Substitutions in a Helical Minibinder Against a Methionine Sulfoxide Reductase

A single cysteine lies in the patch of target surface considered here, and one lysine of the binder reaches both it and a nearby histidine. The target is peptide-methionine (R)-S-oxide reductase from Rhodobacterales, a member of an enzyme family that returns oxidized methionine to its normal form. The binder is a minibinder of 70 residues with three helices. Structures and outcomes alike were computed, never measured, so whether any of these designs binds is unknown.

Target sequence: MTRPVLTMPRRAFLSGAAGGALLAAAPARAQDTQAAGSDGTFAYEVTRSPDEWRAALTDEQFRVLREGATERPNISPYASRNDPGTYRCIGCDLPLFRSDHWTELPMGFVFFTQAIPNAVLLGIETTDYNGLMPEPIELTEVHCRRCGGHLGHIIAPDADPLHCINGTALRLDPAEA

Starting binder sequence: MTVEEVLKEFYTKNKKDFSQLDIKVLASLAAYEDPEEVLQQVKKYFKVFEKKHPKEYKEFLKKLEEAIKQ

Co-folded model of the target and the binder:
Amino acid sequence: MTRPVLTMPRRAFLSGAAGGALLAAAPARAQDTQAAGSDGTFAYEVTRSPDEWRAALTDEQFRVLREGATERPNISPYASRNDPGTYRCIGCDLPLFRSDHWTELPMGFVFFTQAIPNAVLLGIETTDYNGLMPEPIELTEVHCRRCGGHLGHIIAPDADPLHCINGTALRLDPAEA
Amino acid sequence: MTVEEVLKEFYTKNKKDFSQLDIKVLASLAAYEDPEEVLQQVKKYFKVFEKKHPKEYKEFLKKLEEAIKQ
């Protein structure tokens, strides 16, 4: 059984007492499930309650976007097929990646050489992959700037960083003919 | 050993040869409900490891197949 990732990001930091319960593996931004207001703290443009997210997303989309899970390899057709267009966040429809930045590694996830400018934010995630590893590791997490939905991680197999993305978090908006 | 325990042992014994992607694949395989699919995915994703470390791969695959039969 995989351990749930504390999100995720969920929600930024807010120094909320309620939000603080989400802190262990969560990036600082994810301490808050509440929208920050006009008081100058960071807030995601799209904020929904967990029930609203569950109503809007499939169980697997929720697990990935809101709970920070990693999809099973090759579950998404985007891992091996790249039609022209724009990959958008399936939670909030923000454009995230362009098809001309897609690249393929034979590892069953969706890889991009770069994101659309301002589309994503990075976090720090610490995990032992539910006890798979005896020592935890630190990952660079990637999430949607607009809704905070978890997307994946930055990897650097040979110093060329890639966005390693869950295709479950994406919807391809095809290019116009 | 369970499938999960075999995957953990494979990681522990060979971690110096695993990339971040290899670790990510192993972690997601531990969440599979279908053990035969785990075997299929292992054979697909660890071909480079098999080429570099054939003895370690063969031992792992044998343990995995035994765990699946349980």
């Amino acid at each position: 059984m995989t351990r749930p990732v504390l999100t995720m990001p969920r929600r930024a930091f807010l120094s909320g007492a309620a939000g603080g319960a989400l802190l262990a593996a969560a990036p600082a931004r994810a301490q808050d499930t509440q929208a920050a207001g006009s008081d100058g703290t960071f807030a995601y443009e799209v904020t929904r309650s967990p029930d609203e997210w569950r109503a809007a997303l499939t169980d697997e989309q929720f697990r990935v976007l809101r709970e920070g899970a990693t999809e099973r390899p090759n579950i998404s057709p985007y891992a091996s097929r790249n039609d022209p267009g724009t990959y958008r966040c399936i939670g909030c429809d923000l454009p995230l990646f362009r098809s001309d930045h897609w690249t393929e590694l034979p590892m069953g996830f969706v890889f991009f050489t770069q994101a659309i400018p301002n589309a994503v934010l990075l976090g720090i995630e610490t995990t032992d992959y539910n006890g798979l590893m005896p020592e935890p590791i630190e990952l660079t997490e990637v999430h949607c700037r607009r809704c905070g939905g978890h997307l994946g991680h930055i990897i650097a197999p040979d110093a060329d960083p890639l966005h390693c993305i869950n295709g479950t978090a994406l919807r391809l908006d095809p290019a116009e003919a | 050993m369970t499938v999960e325990e075999v995957l953990k042992e494979f990681y522990t014994k060979n971690k110096k040869d695993f990339s971040q992607l290899d670790i990510k694949v192993l972690a997601s395989l531990a969440a599979y409900e279908d053990p035969e699919e785990v075997l299929q995915q292992v054979k697909k994703y660890f071909k480079v490891f098999e080429k570099k470390h054939p003895k370690e791969y063969k031992e792992f695959l044998k343990k995995l197949e035994e765990a699946i039969k349980q």

The cysteine is Cys164 of the target, and the histidine is His153. In the starting model, binder Lys24, on helix 2, hydrogen-bonded to His153 and packed against Cys164. Around them the target offers a largely greasy surface: Met107, Phe111 and Ile155 met binder Leu21, while Leu132, Met133 and Pro134 met Tyr11 on helix 1. At another edge, target Arg72, Pro73 and Asn74 lay near binder Tyr32, in a loop, and Tyr45, on helix 3. Each round below made one or two substitutions in the current lead, and a change was carried forward only if the result ranked better.

Round 1. Glu4 to Arg and Tyr32 to Met were made together in the starting design. The pair ranked far better and became the current lead. Glu4, on helix 1, had made only marginal contact with target Met1 and Asn130; Arg4 hydrogen-bonded to the backbone of Tyr129 and Asn130 and packed on Leu132. In the loop, Tyr32 had packed on Arg72 and Pro73 and hydrogen-bonded to the backbone of Pro73, whereas Met32 held no lasting contact. The new bonds at position 4 may have helped, but this round cannot divide the credit.

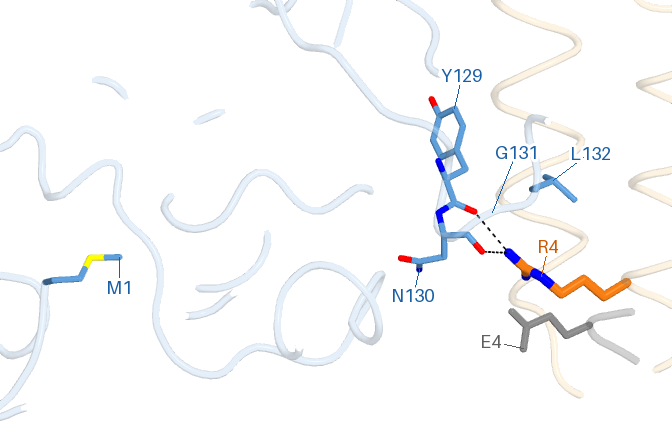
Binder Glu4 to Arg, with the old side chain in gray, the new one in orange and target residues Tyr129, Asn130 and Leu132 among those in blue. Here and below, any dashes link polar atoms that lie close in one sampled model; the description keeps to bonds found in a majority of the models.

Round 2. Ile23 to Gln, on helix 2, was tried next. The calculation favored it, and it joined the current lead. Ile23 had packed on target Tyr129, Met133 and Ile137; Gln23 kept only Met133. Elsewhere, binder Gln20 gained a hydrogen bond to the backbone of Glu138. That gain may have offset the lost greasy contact, though the contacts alone do not settle why a polar side chain ranked better here.

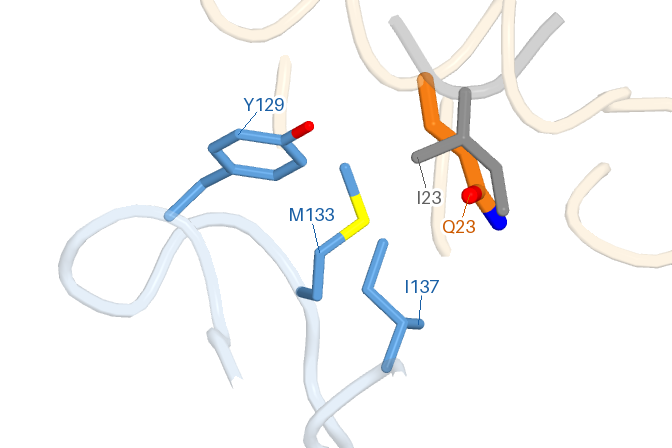
Binder Ile23 to Gln, near target Tyr129, Met133 and Ile137.

Round 3. Met32 to Tyr restored the original loop residue while leaving Arg4 and Gln23 in place. It ranked worse, and Met32 stayed. Met32 had by now settled against target Arg72; Tyr32 instead packed on Pro73 and hydrogen-bonded to its backbone. Other contacts disappeared, including the hydrogen bond from binder Ser28 to the backbone of Glu71 and the packing of Tyr45 on Pro73. Perhaps the bulkier aromatic ring gained its own contacts at the expense of its neighbors'.

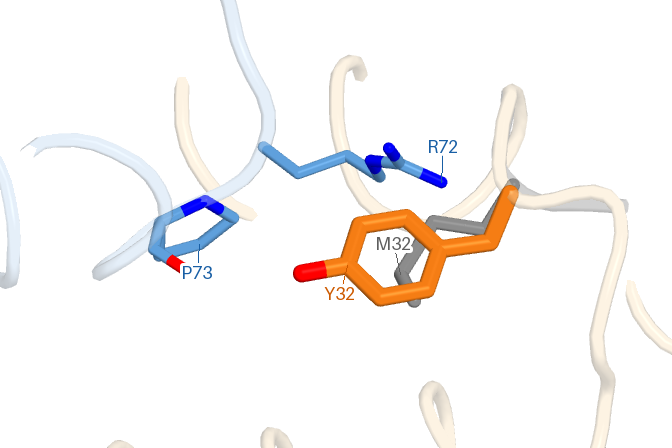
Binder Met32 to Tyr, beside target Arg72 and Pro73.

Round 4. Ala30 to Leu enlarged a small side chain on helix 2. The calculation strongly disfavored it, and the current lead was unchanged. Both residues packed on target Leu132, so the direct contact survived. What vanished lay around it: hydrogen bonds from Arg4 to the backbone of Tyr129, from Gln20 to that of Glu138 and from Ser28 to that of Glu71. The larger side chain may have been too big for the space facing Leu132.

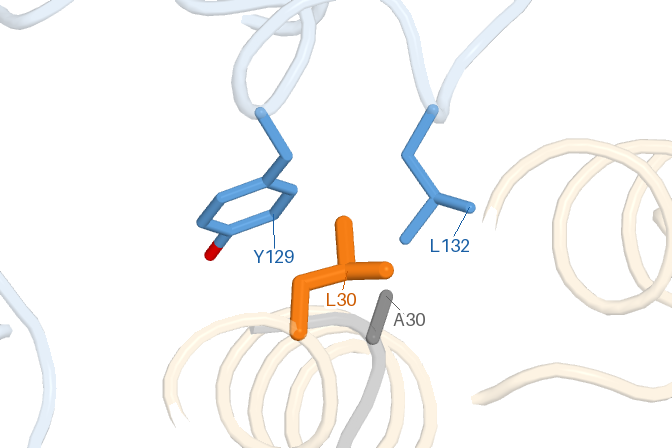
Binder Ala30 to Leu, facing target Leu132, with Tyr129 nearby.

Round 5. Lys8 to Met and Tyr11 to Phe were made together on helix 1. The double substitution ranked far worse and was dropped. Lys8 had hydrogen-bonded to the backbone of target Gly131 and packed on Leu132, while Tyr11 had packed on Met133 and Pro134. The model gave no dependable placement for the altered binder, so its new contacts cannot be read. Both edits removed polar groups, which may matter, but the blame cannot be split between them.

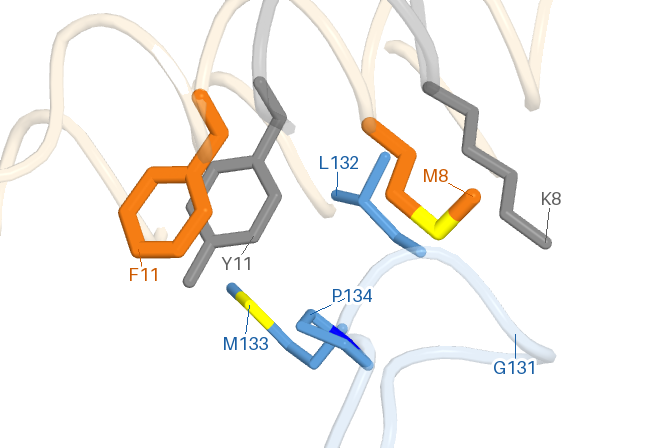
Binder Lys8 to Met and Tyr11 to Phe, near target Gly131, Leu132, Met133 and Pro134.

Round 6. Tyr45 to Ser cut back a large aromatic side chain on helix 3. It was disfavored, and Tyr45 remained. The tyrosine had packed on target Pro73 and Met107 and hydrogen-bonded to Asn74. Serine kept some packing on Met107 and hydrogen-bonded to the backbone of Pro106, but lost both Pro73 and Asn74. A side chain this small and polar probably covers the greasy surface of Pro73 and Met107 poorly.

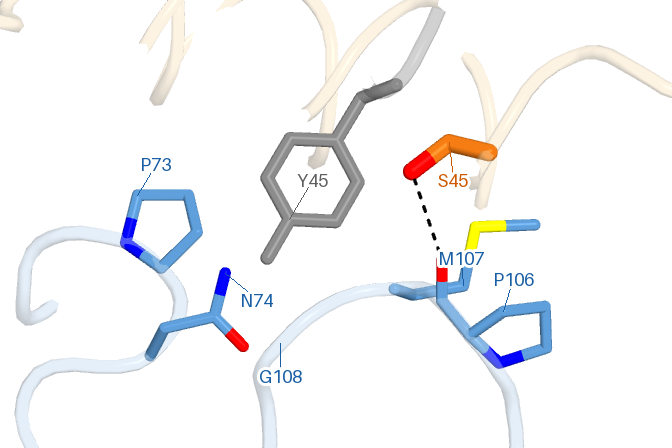
Binder Tyr45 to Ser, near target Pro73, Asn74, Pro106 and Met107.

Round 7. Ala30 to Val returned to the helix 2 position facing Leu132, with a more modest increase in size than leucine. This too ranked worse, though not by the wide margin seen with leucine, and alanine was kept. Valine still packed on target Leu132, but the hydrogen bond from Ser28 to the backbone of Glu71 was lost. The result fits the idea that added bulk is unwelcome here.

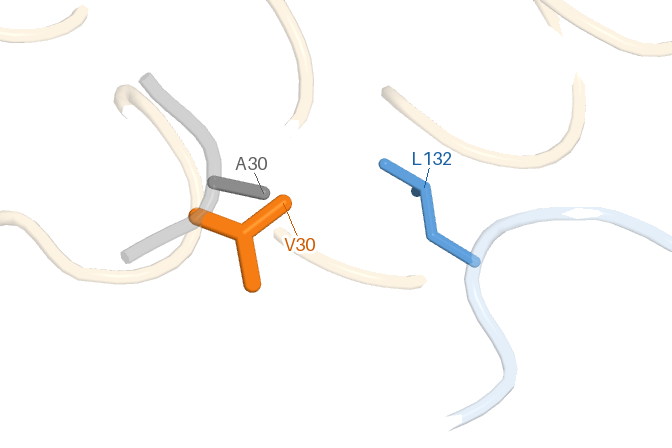
Binder Ala30 to Val, against target Leu132.

Round 8. Thr12 to Ile replaced a partly polar residue on helix 1 with a greasy one. The two versions ranked about the same, so the current lead stood. Threonine and isoleucine both packed on target Pro134. Arg4 gained packing on Asn130 and Lys24 gained a hydrogen bond to the backbone of Cys164, yet neither brought a predicted benefit. With the direct contact unchanged, position 12 seems tolerant of this exchange.

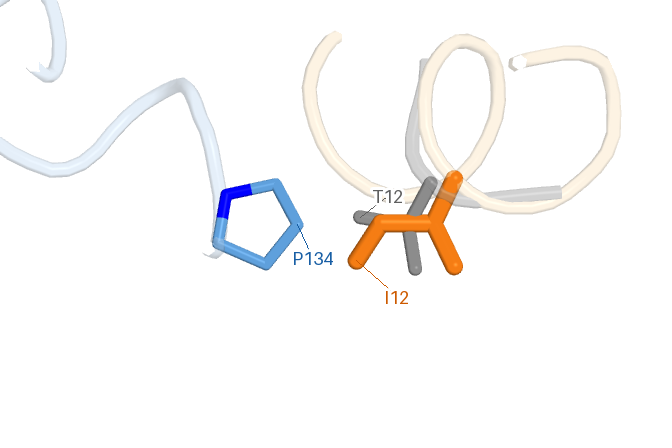
Binder Thr12 to Ile, beside target Pro134.

Round 9. Lys8 to Glu was combined with Met32 to Tyr. Together they ranked far worse and were not kept. Glu8 still packed on target Leu132 but lost the lysine's hydrogen bond to the backbone of Gly131. Tyr32 moved its packing from Arg72 to Pro73, and Gln20 lost its hydrogen bond to the backbone of Glu138. Met32 to Tyr alone had ranked worse by less, so the reversed charge at position 8 may have added to the penalty, although it was never tested by itself.

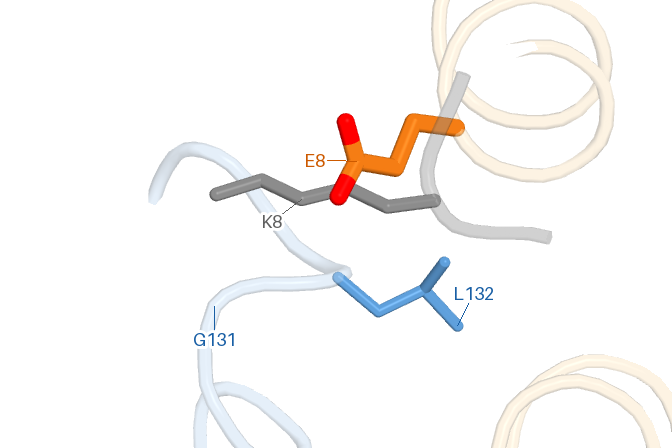
Binder Lys8 to Glu, near target Gly131 and Leu132.

Round 10. Leu29 to Ala shortened a greasy side chain on helix 2. The trimmed version ranked worse, and leucine was retained. Leu29 had only grazed target Pro73, and Ala29 made no lasting contact at all. Changes nearby were mixed: Leu21 gained Pro157 and Val25 gained Met107, but Tyr45 lost Pro73 and Ser28 lost its hydrogen bond to the backbone of Glu71. Losing greasy surface near Pro73 may be part of the cause.

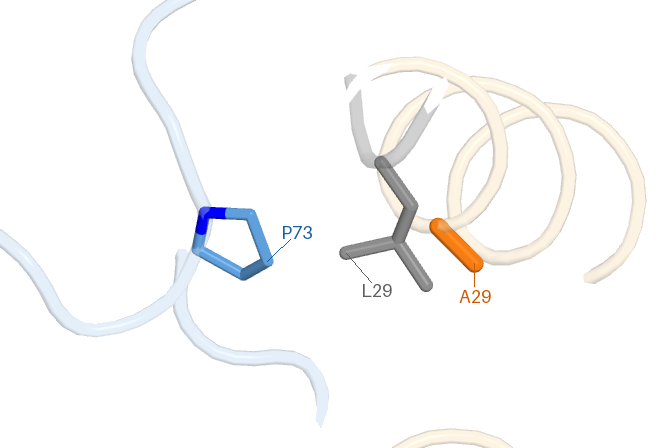
Binder Leu29 to Ala, close to target Pro73.

Round 11. Tyr45 to Ile exchanged the aromatic residue on helix 3 for a branched, wholly greasy one. It ranked better and became the current lead. Ile45 kept the tyrosine's packing on target Pro73 and Met107 but gave up the hydrogen bond to Asn74. Val25 gained packing on Met107, and Ser28 and Gln41 gained it on Pro73. A purely greasy side chain plausibly suits this surface, where serine had fared poorly.

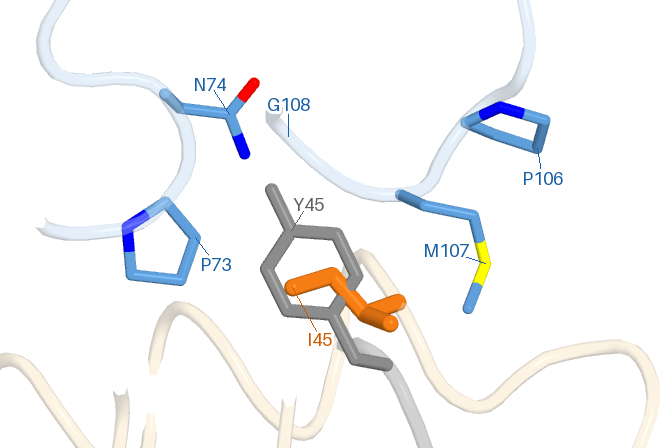
Binder Tyr45 to Ile, near target Pro73, Asn74, Pro106 and Met107.

Round 12. Lys44 to Glu reversed a charge next door on helix 3. The calculation disfavored it, and lysine stayed. Lys44 had sat only loosely near target Asn74 and Pro106, and Glu44 was left with a faint contact to Asn74. Thr12 gained packing on Pro134, far along the binder chain. Contacts this slight do not explain the result.

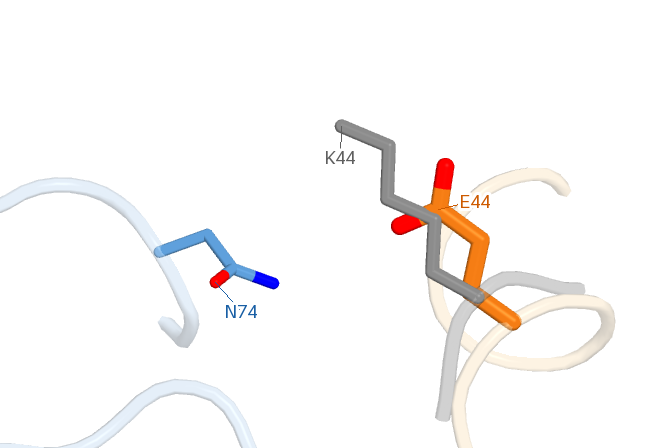
Binder Lys44 to Glu, near target Asn74.

Round 13. Arg4 to Ile and Ile45 to Tyr were introduced together. The pair ranked far worse, leaving the current lead in place. Ile4 lost the arginine's hydrogen bonds to the backbone of target Tyr129 and Asn130 and merely skimmed Leu132. Tyr45 kept Pro73 and Met107 and regained its hydrogen bond to Asn74. Round 11 had already ranked tyrosine below isoleucine at position 45; losing the polar, charged side chain at position 4 may account for further damage, but the two were not separated.

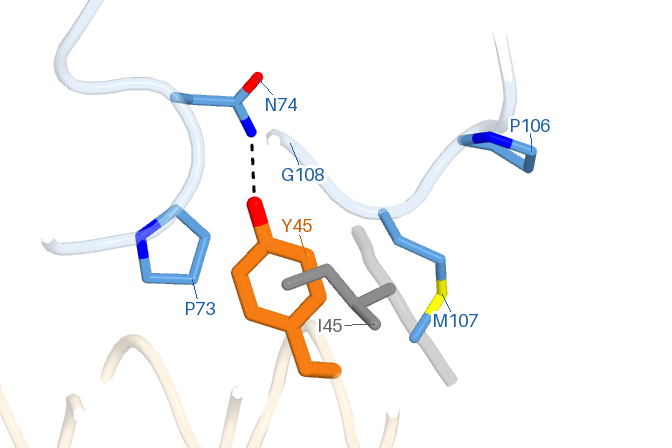
Binder Ile45 to Tyr, near target Pro73, Asn74, Pro106 and Met107.

Round 14. Ala30 to Gln put a longer, polar side chain opposite Leu132. It ranked worse, and alanine was kept again. Gln30 still packed on target Leu132, while Arg4 lost its hydrogen bond to the backbone of Tyr129 and Gln20 lost its bond to that of Glu138. Leucine, valine and glutamine differ in polarity but are all larger than alanine, so size is the likelier problem.

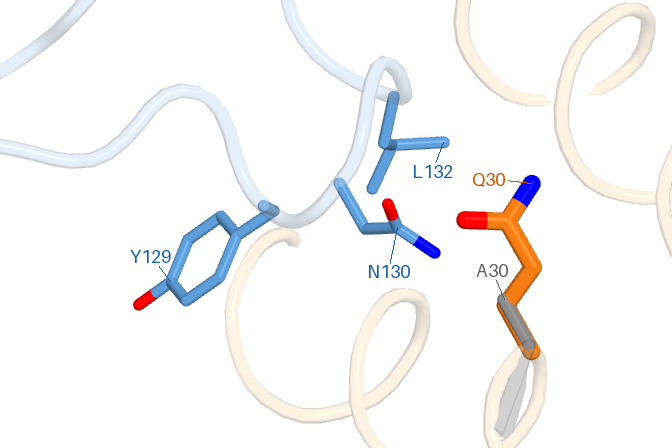
Binder Ala30 to Gln, near target Tyr129, Asn130 and Leu132.

Round 15. Lys24 to Arg and Glu37 to Asp each kept the charge of the original residue. Even so, the combination ranked worse and was set aside. Arg24 hydrogen-bonded to target Thr70, Tyr129 and His153 but no longer packed on Cys164. On helix 3, Asp37 preserved the salt bridge that Glu37 had made with Arg72. The contacts do not explain the drop, and the two substitutions cannot be told apart.

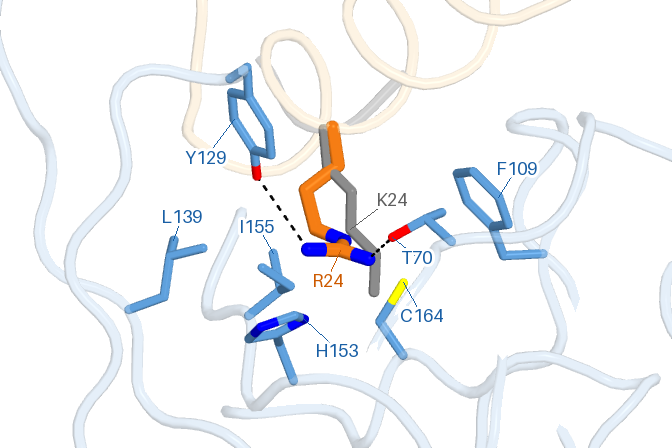
Binder Lys24 to Arg, near target Thr70, Tyr129, His153 and Cys164.

Round 16. Met32 to Tyr was tested once more, now with Ile45 in place. It again ranked worse, so methionine held the loop position. Both residues packed on target Arg72. Lys24 gained packing on Phe109, while Gln41 lost its packing on Pro73. The direct contact barely distinguishes the two, but the preference for methionine did not depend on having tyrosine at position 45.

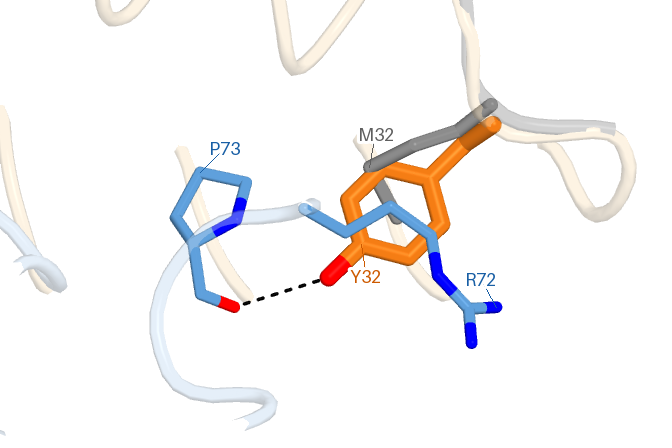
Binder Met32 to Tyr, beside target Arg72 and Pro73.

The best design overall was therefore the lead from round 11, carrying Arg4, Gln23, Met32 and Ile45. It ranked far better than the starting design.

Final binder sequence: MTVREVLKEFYTKNKKDFSQLDQKVLASLAAMEDPEEVLQQVKKIFKVFEKKHPKEYKEFLKKLEEAIKQ

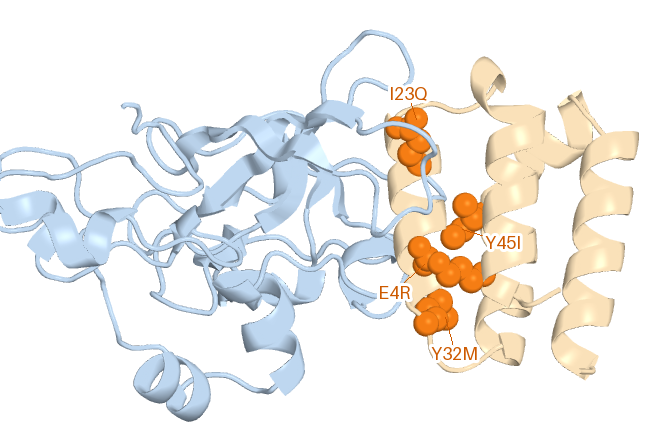
The whole final complex, with the target in pale blue, the binder in pale orange and the side chains changed from the start as orange spheres.

What does this target want from a binder? The predictions favor a greasy core edged with polar and charged groups. In the core, binder Leu21 and Val25 cover target Met107, with Leu21 also reaching Phe111 and Ile155; neither was varied. Position 45 completes this region, and there a greasy, branched isoleucine was preferred to tyrosine and serine for meeting Pro73 and Met107. Leucine was preferred to alanine at position 29.

Opposite target Leu132, position 30 should stay small: every larger residue tried there ranked worse than alanine. In the loop, methionine was preferred to tyrosine at position 32, even though tyrosine could make more contacts with Pro73. Position 12 accepted threonine or isoleucine equally well.

Around the edge, polar groups appear useful. Arg4 reaches the backbone of target Tyr129 and Asn130, and Lys8 that of Gly131, but replacements at both positions were tested only alongside other changes, so their separate value is uncertain. The same doubt applies to Tyr11, to Lys24 beside His153 and Cys164, and to Glu37, which pairs with Arg72. Glutamine was preferred to isoleucine at position 23, and lysine to glutamate at position 44, for reasons the contacts leave unclear.

The predictions advise against bulk at position 30, a small polar residue at position 45 and tyrosine at position 32. They also caution against counting contacts as proof of improvement, since several substitutions gained hydrogen bonds and still ranked worse.